Student: How does a binder grip a site made largely of loops, where prolines, methionines and a phenylalanine lie among charged side chains? The target is a YCII-related domain-containing protein from Acidobacteriaceae.

Target sequence: MELMAHFFIKLIGPRPTFPFDMNESERALMTQHAQYFQERFNQRKVLIYGPVMDPQGPYGMGVLEVADDAEARGIMDADPSVVAGLNRYEMYPMKIGGAQASAV

Starting binder, an 84-residue minibinder: SNDPWGLRDFLIFLKGFKDAEKIKRFIKELQEIDLPPNAEKGIKEMKEALKDVDADKLSDEEIIELFKKAKKKVEKLAEEAEKQ

Here is the predicted structure of the unmutated complex.
Amino acid sequence: MELMAHFFIKLIGPRPTFPFDMNESERALMTQHAQYFQERFNQRKVLIYGPVMDPQGPYGMGVLEVADDAEARGIMDADPSVVAGLNRYEMYPMKIGGAQASAV
Amino acid sequence: SNDPWGLRDFLIFLKGFKDAEKIKRFIKELQEIDLPPNAEKGIKEMKEALKDVDADKLSDEEIIELFKKAKKKVEKLAEEAEKQ
């Protein structure tokens, strides 16, 4: 029986040049966001995360391992960058086909 | 790391620009955005290098070459920063 659910997260910034053009307040929110995600990673709620350098606009990616959709939404709705309205997110259920340790 | 957005990260981002359409869009975005004083050094350098470019008047080849030259300026900044 599967006890956990997985969700792909796409964290979308306010503009295509973000985060390279962050002002001071945006930078402070992204620092809080990074700490927030690192804590969920340490709790094993986030399996992998990091920036994707898409030329049409960098975005954050994450894979959550949680009990259900409500827990995933609770985690993302509480992200400081989302609460402040800096970032928005898309969330999709997914299945893990495999995972390997990074070479770096 | 709490603040990973340095010159190397910007260079990784720039590697994704492979075609003139994406480059033209980025140049126009750079020209429209007001960069704060604490913006990343590479994007500031690139905005300055490309500030007078009219992307709509250039061929695809010209755009790719201009972008390559601007990217080399950012690469040089990254190399110089690493010597310190």
């Amino acid at each position: 029986m599967e006890l956990m659910a997985h969700f792909f997260i796409k964290l979308i910034g306010p503009r295509p040049t973000f985060p390279f053009d962050m002002n001071e307040s945006e930078r402070a929110l992204m620092t809080q966001h990074a700490q927030y995600f690192q804590e969920r990673f340490n709790q094993r709620k986030v399996l992998i995360y990091g920036p994707v350098m898409d030329p049409q606009g960098p975005y954050g990616m994450g894979v959550l391992e949680v009990a259900d959709d409500a827990e995933a939404r609770g985690i993302m709705d509480a992200d400081p960058s989302v609460v402040a309205g800096l970032n928005r997110y898309e969330m999709y259920p997914m299945k893990i086909g495999g995972a390997q340790a990074s070479a770096v | 790391s709490n603040d990973p957005w340095g010159l190397r990260d910007f260079l990784i981002f720039l590697k994704g620009f492979k075609d003139a359409e994406k480059i033209k869009r980025f140049i126009k975005e750079l020209q429209e955005i007001d960069l704060p004083p604490n913006a990343e050094k590479g994007i500031k350098e690139m905005k300055e290098a490309l500030k007078d470019v009219d992307a709509d008047k250039l061929s695809d080849e010209e755009i790719i070459e201009l972008f390559k030259k601007a990217k080399k300026k950012v690469e040089k900044l990254a190399e110089e920063a690493e010597k310190q």

Tutor: It has to cover the nonpolar surfaces without stranding polar groups away from water. Here the binder's Trp5, Phe10, Phe13 and Ile43 gather around the target's Phe20, while its Phe13 and Phe17 meet the target's Pro55. All structures and binding outcomes we discuss are computed, not measured.

Student: Is the binder's F13Y mutant worth pursuing for binding?

Tutor: No, it is predicted to bind worse. Phe13, on the first helix, lies against the target's Phe20, Met53, Asp54, Pro55 and Pro58. With tyrosine, the binder cannot be placed reliably. The added hydroxyl may lack room or a partner in that mostly nonpolar patch.

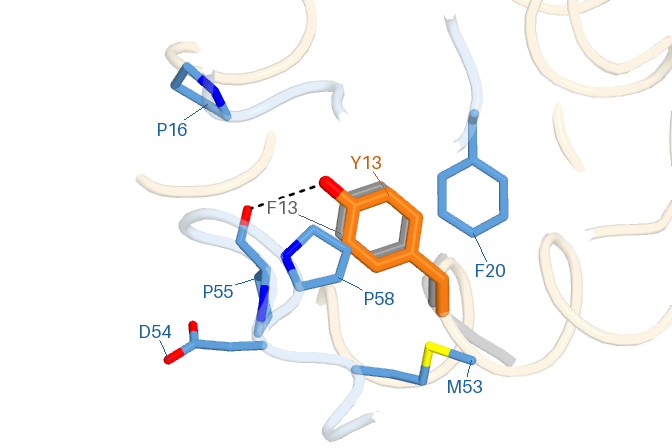
F13Y by the target's Pro16, Phe20, Met53, Asp54, Pro55 and Pro58, with the old side chain gray, the new one orange and target residues blue. Throughout, dashed lines are the polar contacts of just the one model drawn; the description keeps to bonds found in a majority of the models.

Student: Does W5Y+K22Q do anything to binding at all?

Tutor: Yes, it strengthens predicted binding, and this becomes the best design so far. In the binder's opening loop, Tyr5 keeps tryptophan's contacts with the target's Pro19, Phe20 and Pro51 but gives up Met22 and Met53. On the second helix, Gln22 touches the target's Pro55 as lysine does. A smaller ring or the loss of a charge might suit the site, but their effects cannot be separated.

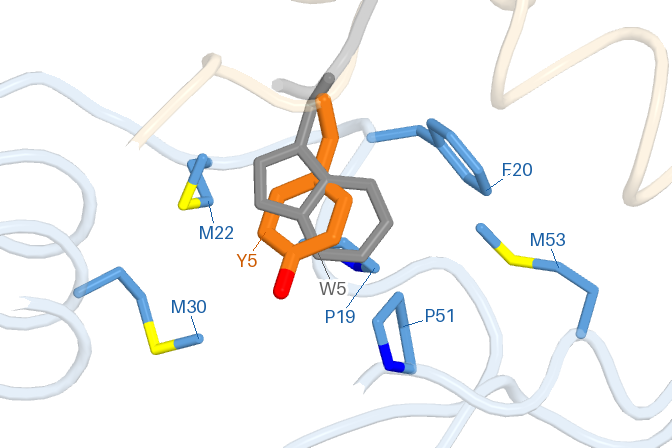
W5Y with the target's Pro19, Phe20, Met22, Met30, Pro51 and Met53.

Student: Is the F17R+R25F mutant a stronger binder?

Tutor: No, it is predicted to be far weaker, with no dependable placement. Before the change, the binder's loop residue Phe17 rests on the target's Pro55, and Arg25, on the second helix, grazes the target's Gln56. Aromatic rings stack well on proline, so losing that pairing is a plausible cause, though either replacement could contribute.

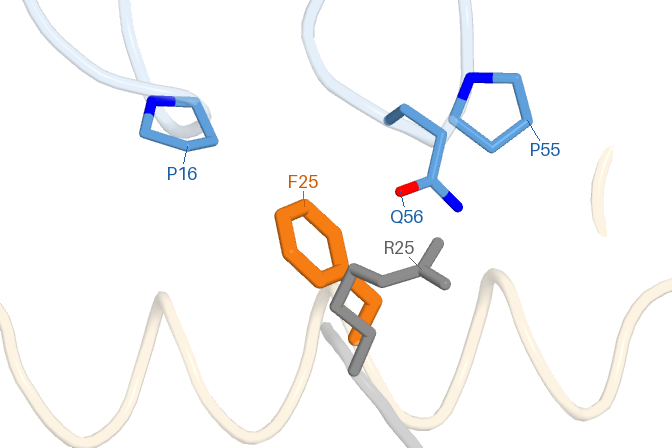
R25F with the target's Pro16, Pro55 and Gln56.

Student: Is F13L+F17A tolerated without loss of affinity?

Tutor: No, predicted affinity falls sharply, and the arrangement of the complex becomes uncertain. Both binder rings that meet the target's Pro55 are gone. Leucine and alanine are nonpolar too, but probably cannot supply the same broad, flat surface.

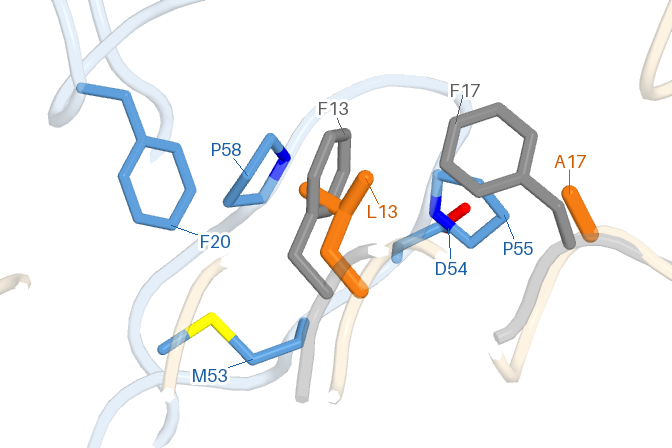
F13L+F17A with the target's Phe20, Met53, Asp54, Pro55 and Pro58.

Student: Is F17Y+E40Q worth pursuing?

Tutor: No, its modelled binding is far worse, and no trustworthy structure emerges. In the best design so far, the binder's loop residue Glu40 leans on the target's Phe20, and their backbones share a hydrogen bond. Glutamine could in principle keep that bond, which casts some suspicion on the new hydroxyl at position 17, but neither change is tested alone.

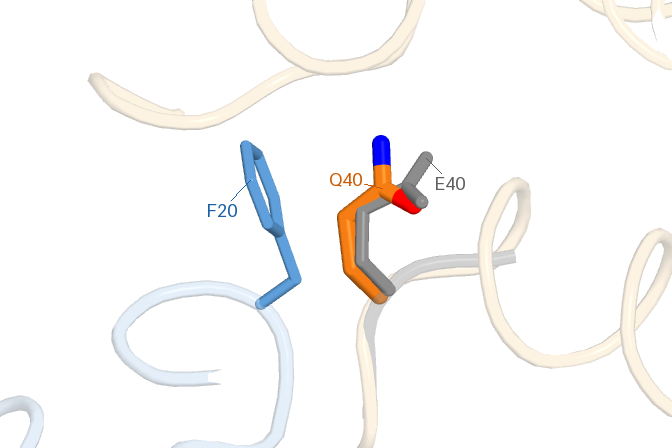
E40Q with the target's Phe20.

Student: Does N38R do anything to binding?

Tutor: Not really, it is predicted to be neutral and is not kept. Asn38, in a binder loop, only brushes the target's Met22, Asn23, Glu24 and Arg27. Arginine gains a salt bridge with Glu24, but perhaps that barely repays the cost of pulling both charges partly out of water.

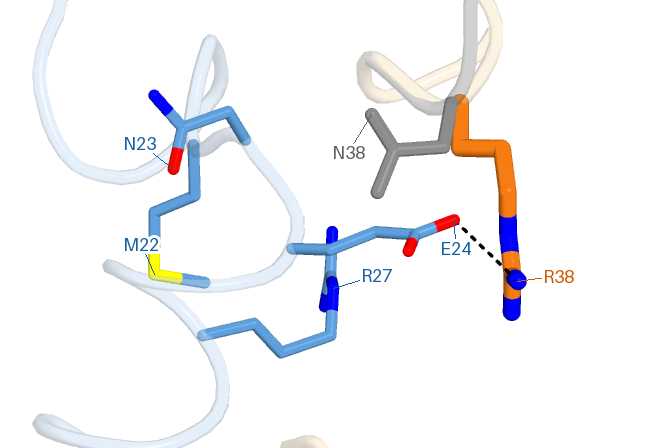
N38R with the target's Met22, Asn23, Glu24 and Arg27.

Student: Does I12L+N38E make a stronger binder?

Tutor: Yes, stronger in the prediction, and both replacements join the best design so far. Leu12, on the first helix, meets the target's Met53 as isoleucine does. Glu38 settles against the target's Asn23 and Glu24 and hydrogen bonds to the Glu24 backbone. That closer fit may outweigh having like charges near each other, or leucine's shape may provide the gain.

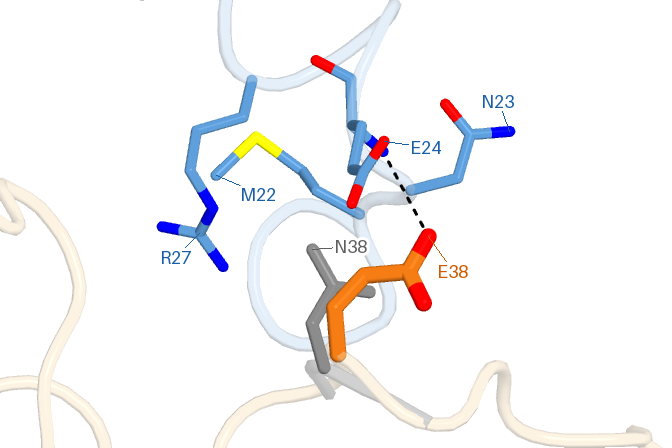
N38E with the target's Met22, Asn23, Glu24 and Arg27.

Student: Is Y5W+F13N tolerated without loss of affinity?

Tutor: No, much of the computed affinity is lost, and the binder's position is unclear. The mutant replaces Tyr5, which now touches the target's Pro19, Phe20, Met30 and Pro51, and puts a small amide in place of the widely connected Phe13. Since the starting design docks with Trp5, asparagine is the likelier cause.

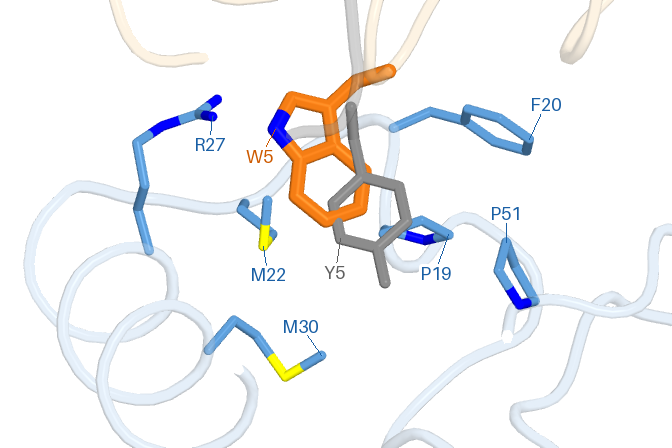
Y5W with the target's Pro19, Phe20, Met22, Arg27, Met30 and Pro51.

Student: Is F13N worth pursuing on its own?

Tutor: No, it too is predicted to bind far worse, again without a reliable placement. This replacement is therefore enough for a large loss. Asparagine is presumably too short and polar to span the target's Phe20, Met53 and prolines as the ring does.

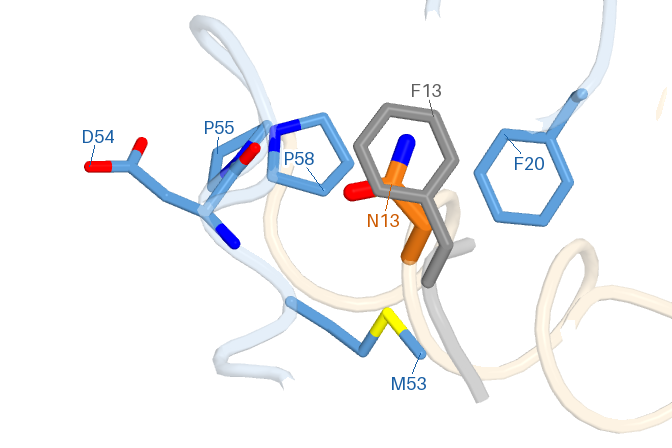
F13N with the target's Phe20, Met53, Asp54, Pro55 and Pro58.

Student: Does F17I+R25T change binding at all?

Tutor: Yes, it greatly weakens predicted binding. Ile17 still touches the target's Pro55, but Thr25 loses arginine's contact with the target's Gln56. The binder's Asp9 picks up the target's Met53, without rescuing the result. A branched chain may cover proline less well than a ring, and the shorter residue at 25 may add to the cost.

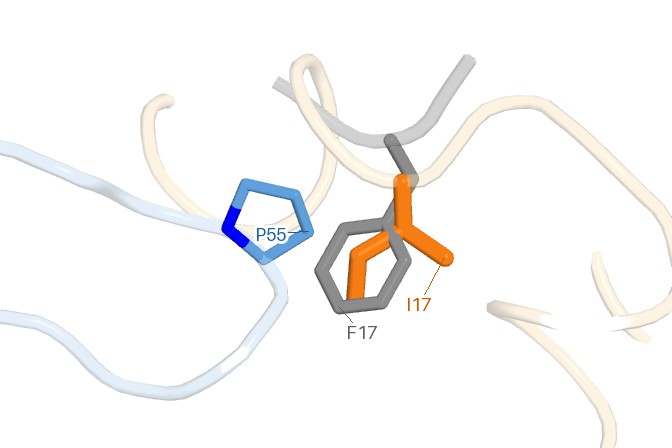
F17I with the target's Pro55.

Student: Is the F26Y+E38Y mutant a stronger binder?

Tutor: No, it is expected to be weaker. On the second helix, Phe26 just reaches the target's Thr17, while Tyr26 makes no lasting contact. Tyr38 merely skims the target and lacks glutamate's hydrogen bond to the Glu24 backbone. Elsewhere, the binder's Leu35 slips from the target's Asp21, and its Asp9 gains Met53. A looser fit around position 38 is one possible explanation.

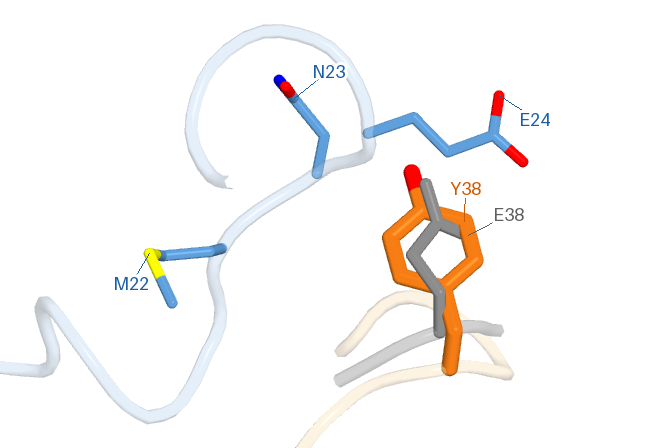
E38Y with the target's Met22, Asn23 and Glu24.

Student: Is R25T+E38L tolerated without loss of affinity?

Tutor: No, modelled affinity drops. Thr25 again fails to reach the target's Gln56. Leu38 touches the target's Glu24 but loses Asn23, and its side chain cannot hydrogen bond. Either loss could matter. R25T also appears in the much weaker F17I+R25T, which hints that F17I carries a cost of its own.

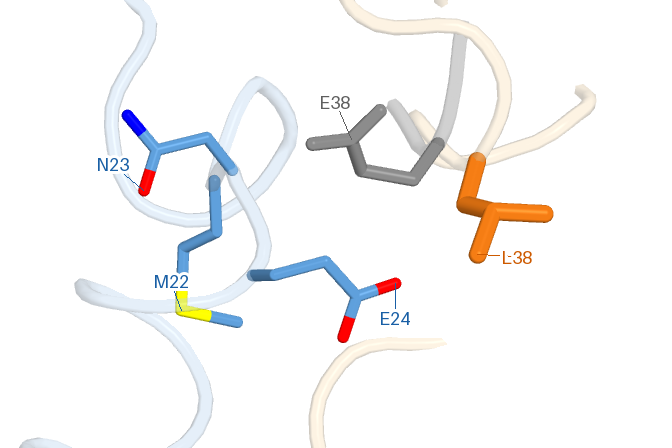
E38L with the target's Met22, Asn23 and Glu24.

Student: Is the E29I mutant worth pursuing for binding?

Tutor: Yes, it is predicted to bind better and becomes the best design so far. Position 29, on the second helix, lies against the target's Pro16 before and after. Proline's ring offers a carboxylate no hydrogen bond, so a nonpolar neighbor probably suits it better. The contact stays the same while its chemistry changes.

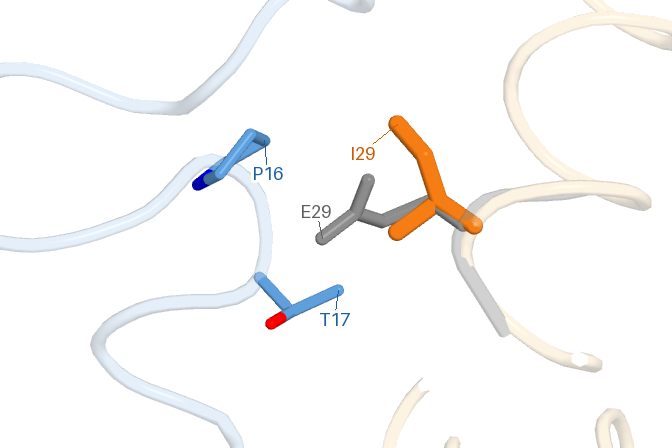
E29I with the target's Pro16 and Thr17.

Student: Does D3N+F17W do anything to binding?

Tutor: Yes, computed binding is far weaker. Near the binder's N-terminus, Asn3 loses aspartate's salt bridge with the target's Arg27. Trp17 still meets the target's Pro55, but the binder's Gln22 no longer does. The larger ring may disturb the fit around that proline, although this pair cannot distinguish that from the lost charge.

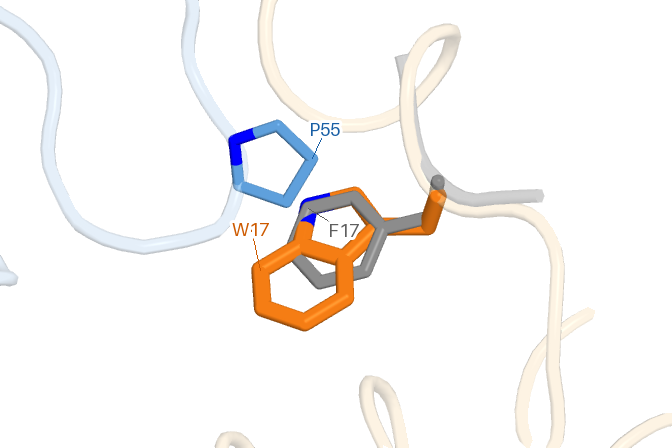
F17W with the target's Pro55.

Student: Is L35I a stronger binder?

Tutor: No, it is predicted to bind about as well, so Leu35 stays. Either side chain in this loop only grazes the target's Asp21, so branching probably matters little. The binder's Ala39 gains contact with Asp21, while its Tyr5 loses a contact it has by now with the target's Met22.

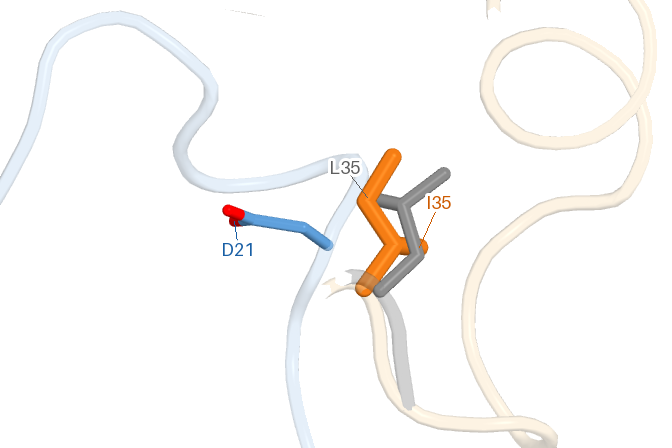
L35I with the target's Asp21.

Student: Is D3P tolerated without loss of affinity?

Tutor: Yes, predicted affinity is essentially unchanged, and Asp3 stays. Proline makes no stable contact, so the salt bridge with the target's Arg27 disappears, as does the contact between the binder's Tyr5 and the target's Met22. The bridge seems dispensable, which points toward tryptophan as the main problem in D3N+F17W.

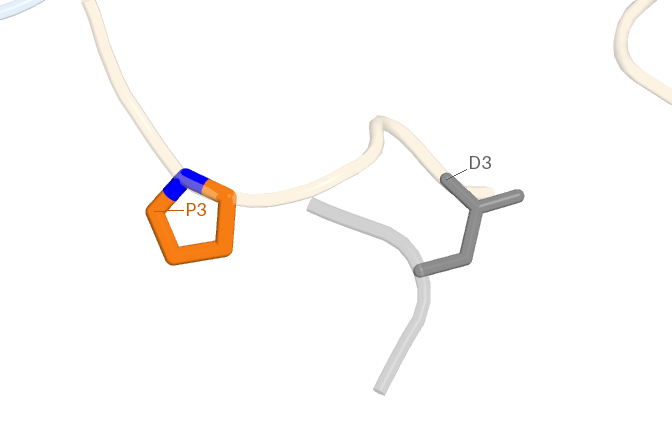
D3P, with the old binder laid onto the new pose and no target residue close enough to be drawn.

Student: Is I43L worth pursuing?

Tutor: Not for binding, which is about the same in the prediction, so it is not kept. On the third helix, leucine keeps isoleucine's contacts with the target's Thr17 and Phe20 and adds Asp21. The binder's Asp9 gains the target's Phe20 and Met53, while its Asp3 loses the salt bridge. Both side chains seem to offer enough nonpolar bulk.

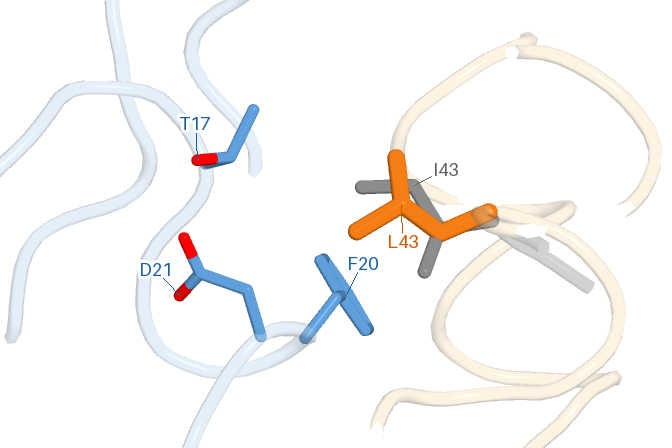
I43L with the target's Thr17, Phe20 and Asp21.

Student: Does E40F+I43T do anything to binding?

Tutor: Yes, it sharply weakens modelled binding. Phe40 keeps the backbone hydrogen bond and contact with the target's Phe20, and adds Met22 and Arg27. Thr43 touches Phe20 and hydrogen bonds to its backbone, but loses the target's Thr17. Elsewhere, the binder's Tyr5 loses Pro19 and Met22, its Asp3 loses Arg27, and its Asp9 gains Met53. The new ring may crowd the opening loop, or threonine may cover Phe20 poorly.

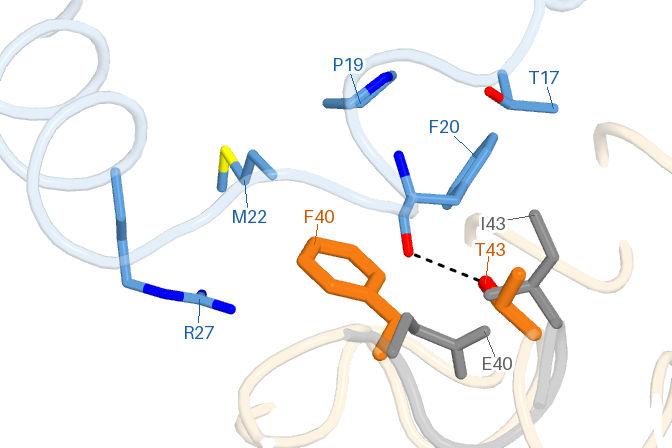
E40F+I43T with the target's Thr17, Pro19, Phe20, Met22 and Arg27.

Student: Which design is best overall?

Tutor: The one carrying W5Y+K22Q, I12L+N38E and E29I. It is predicted to bind far better than the start, with a confidently modelled interface.

Final sequence: SNDPYGLRDFLLFLKGFKDAEQIKRFIKILQEIDLPPEAEKGIKEMKEALKDVDADKLSDEEIIELFKKAKKKVEKLAEEAEKQ

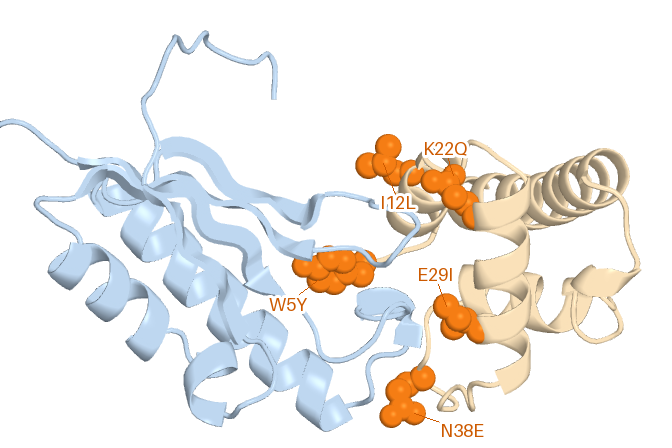
The whole final complex, with the target pale blue, the binder pale orange and side chains that differ from the start as orange spheres.

Student: What does this target want from a binder?

Tutor: The predictions favor close nonpolar cover over the target's Phe20, Met53 and prolines. In the binder, that means phenylalanine at 13 and probably at 17, where every replacement fares badly, though always alongside another change. Around the target's Phe20, they favor keeping Tyr5, Phe10, isoleucine or leucine at 43, and the backbone hydrogen bond from Glu40. Against the target's Pro16, isoleucine at 29 is preferred to glutamate.

At the polar edges, the favored design has Glu38 and Arg25 hydrogen bonding to the backbones of the target's Glu24 and Gln56, respectively. Support for Tyr5, Leu12, Gln22 and Glu38 comes only from paired replacements.

The predictions argue against adding polarity at 13, changing the ring at 17, or combining a bulky ring at 40 with a small polar residue at 43. They also give little reason to chase salt bridges, since gaining one at 38 or losing one at 3 leaves predicted binding about the same.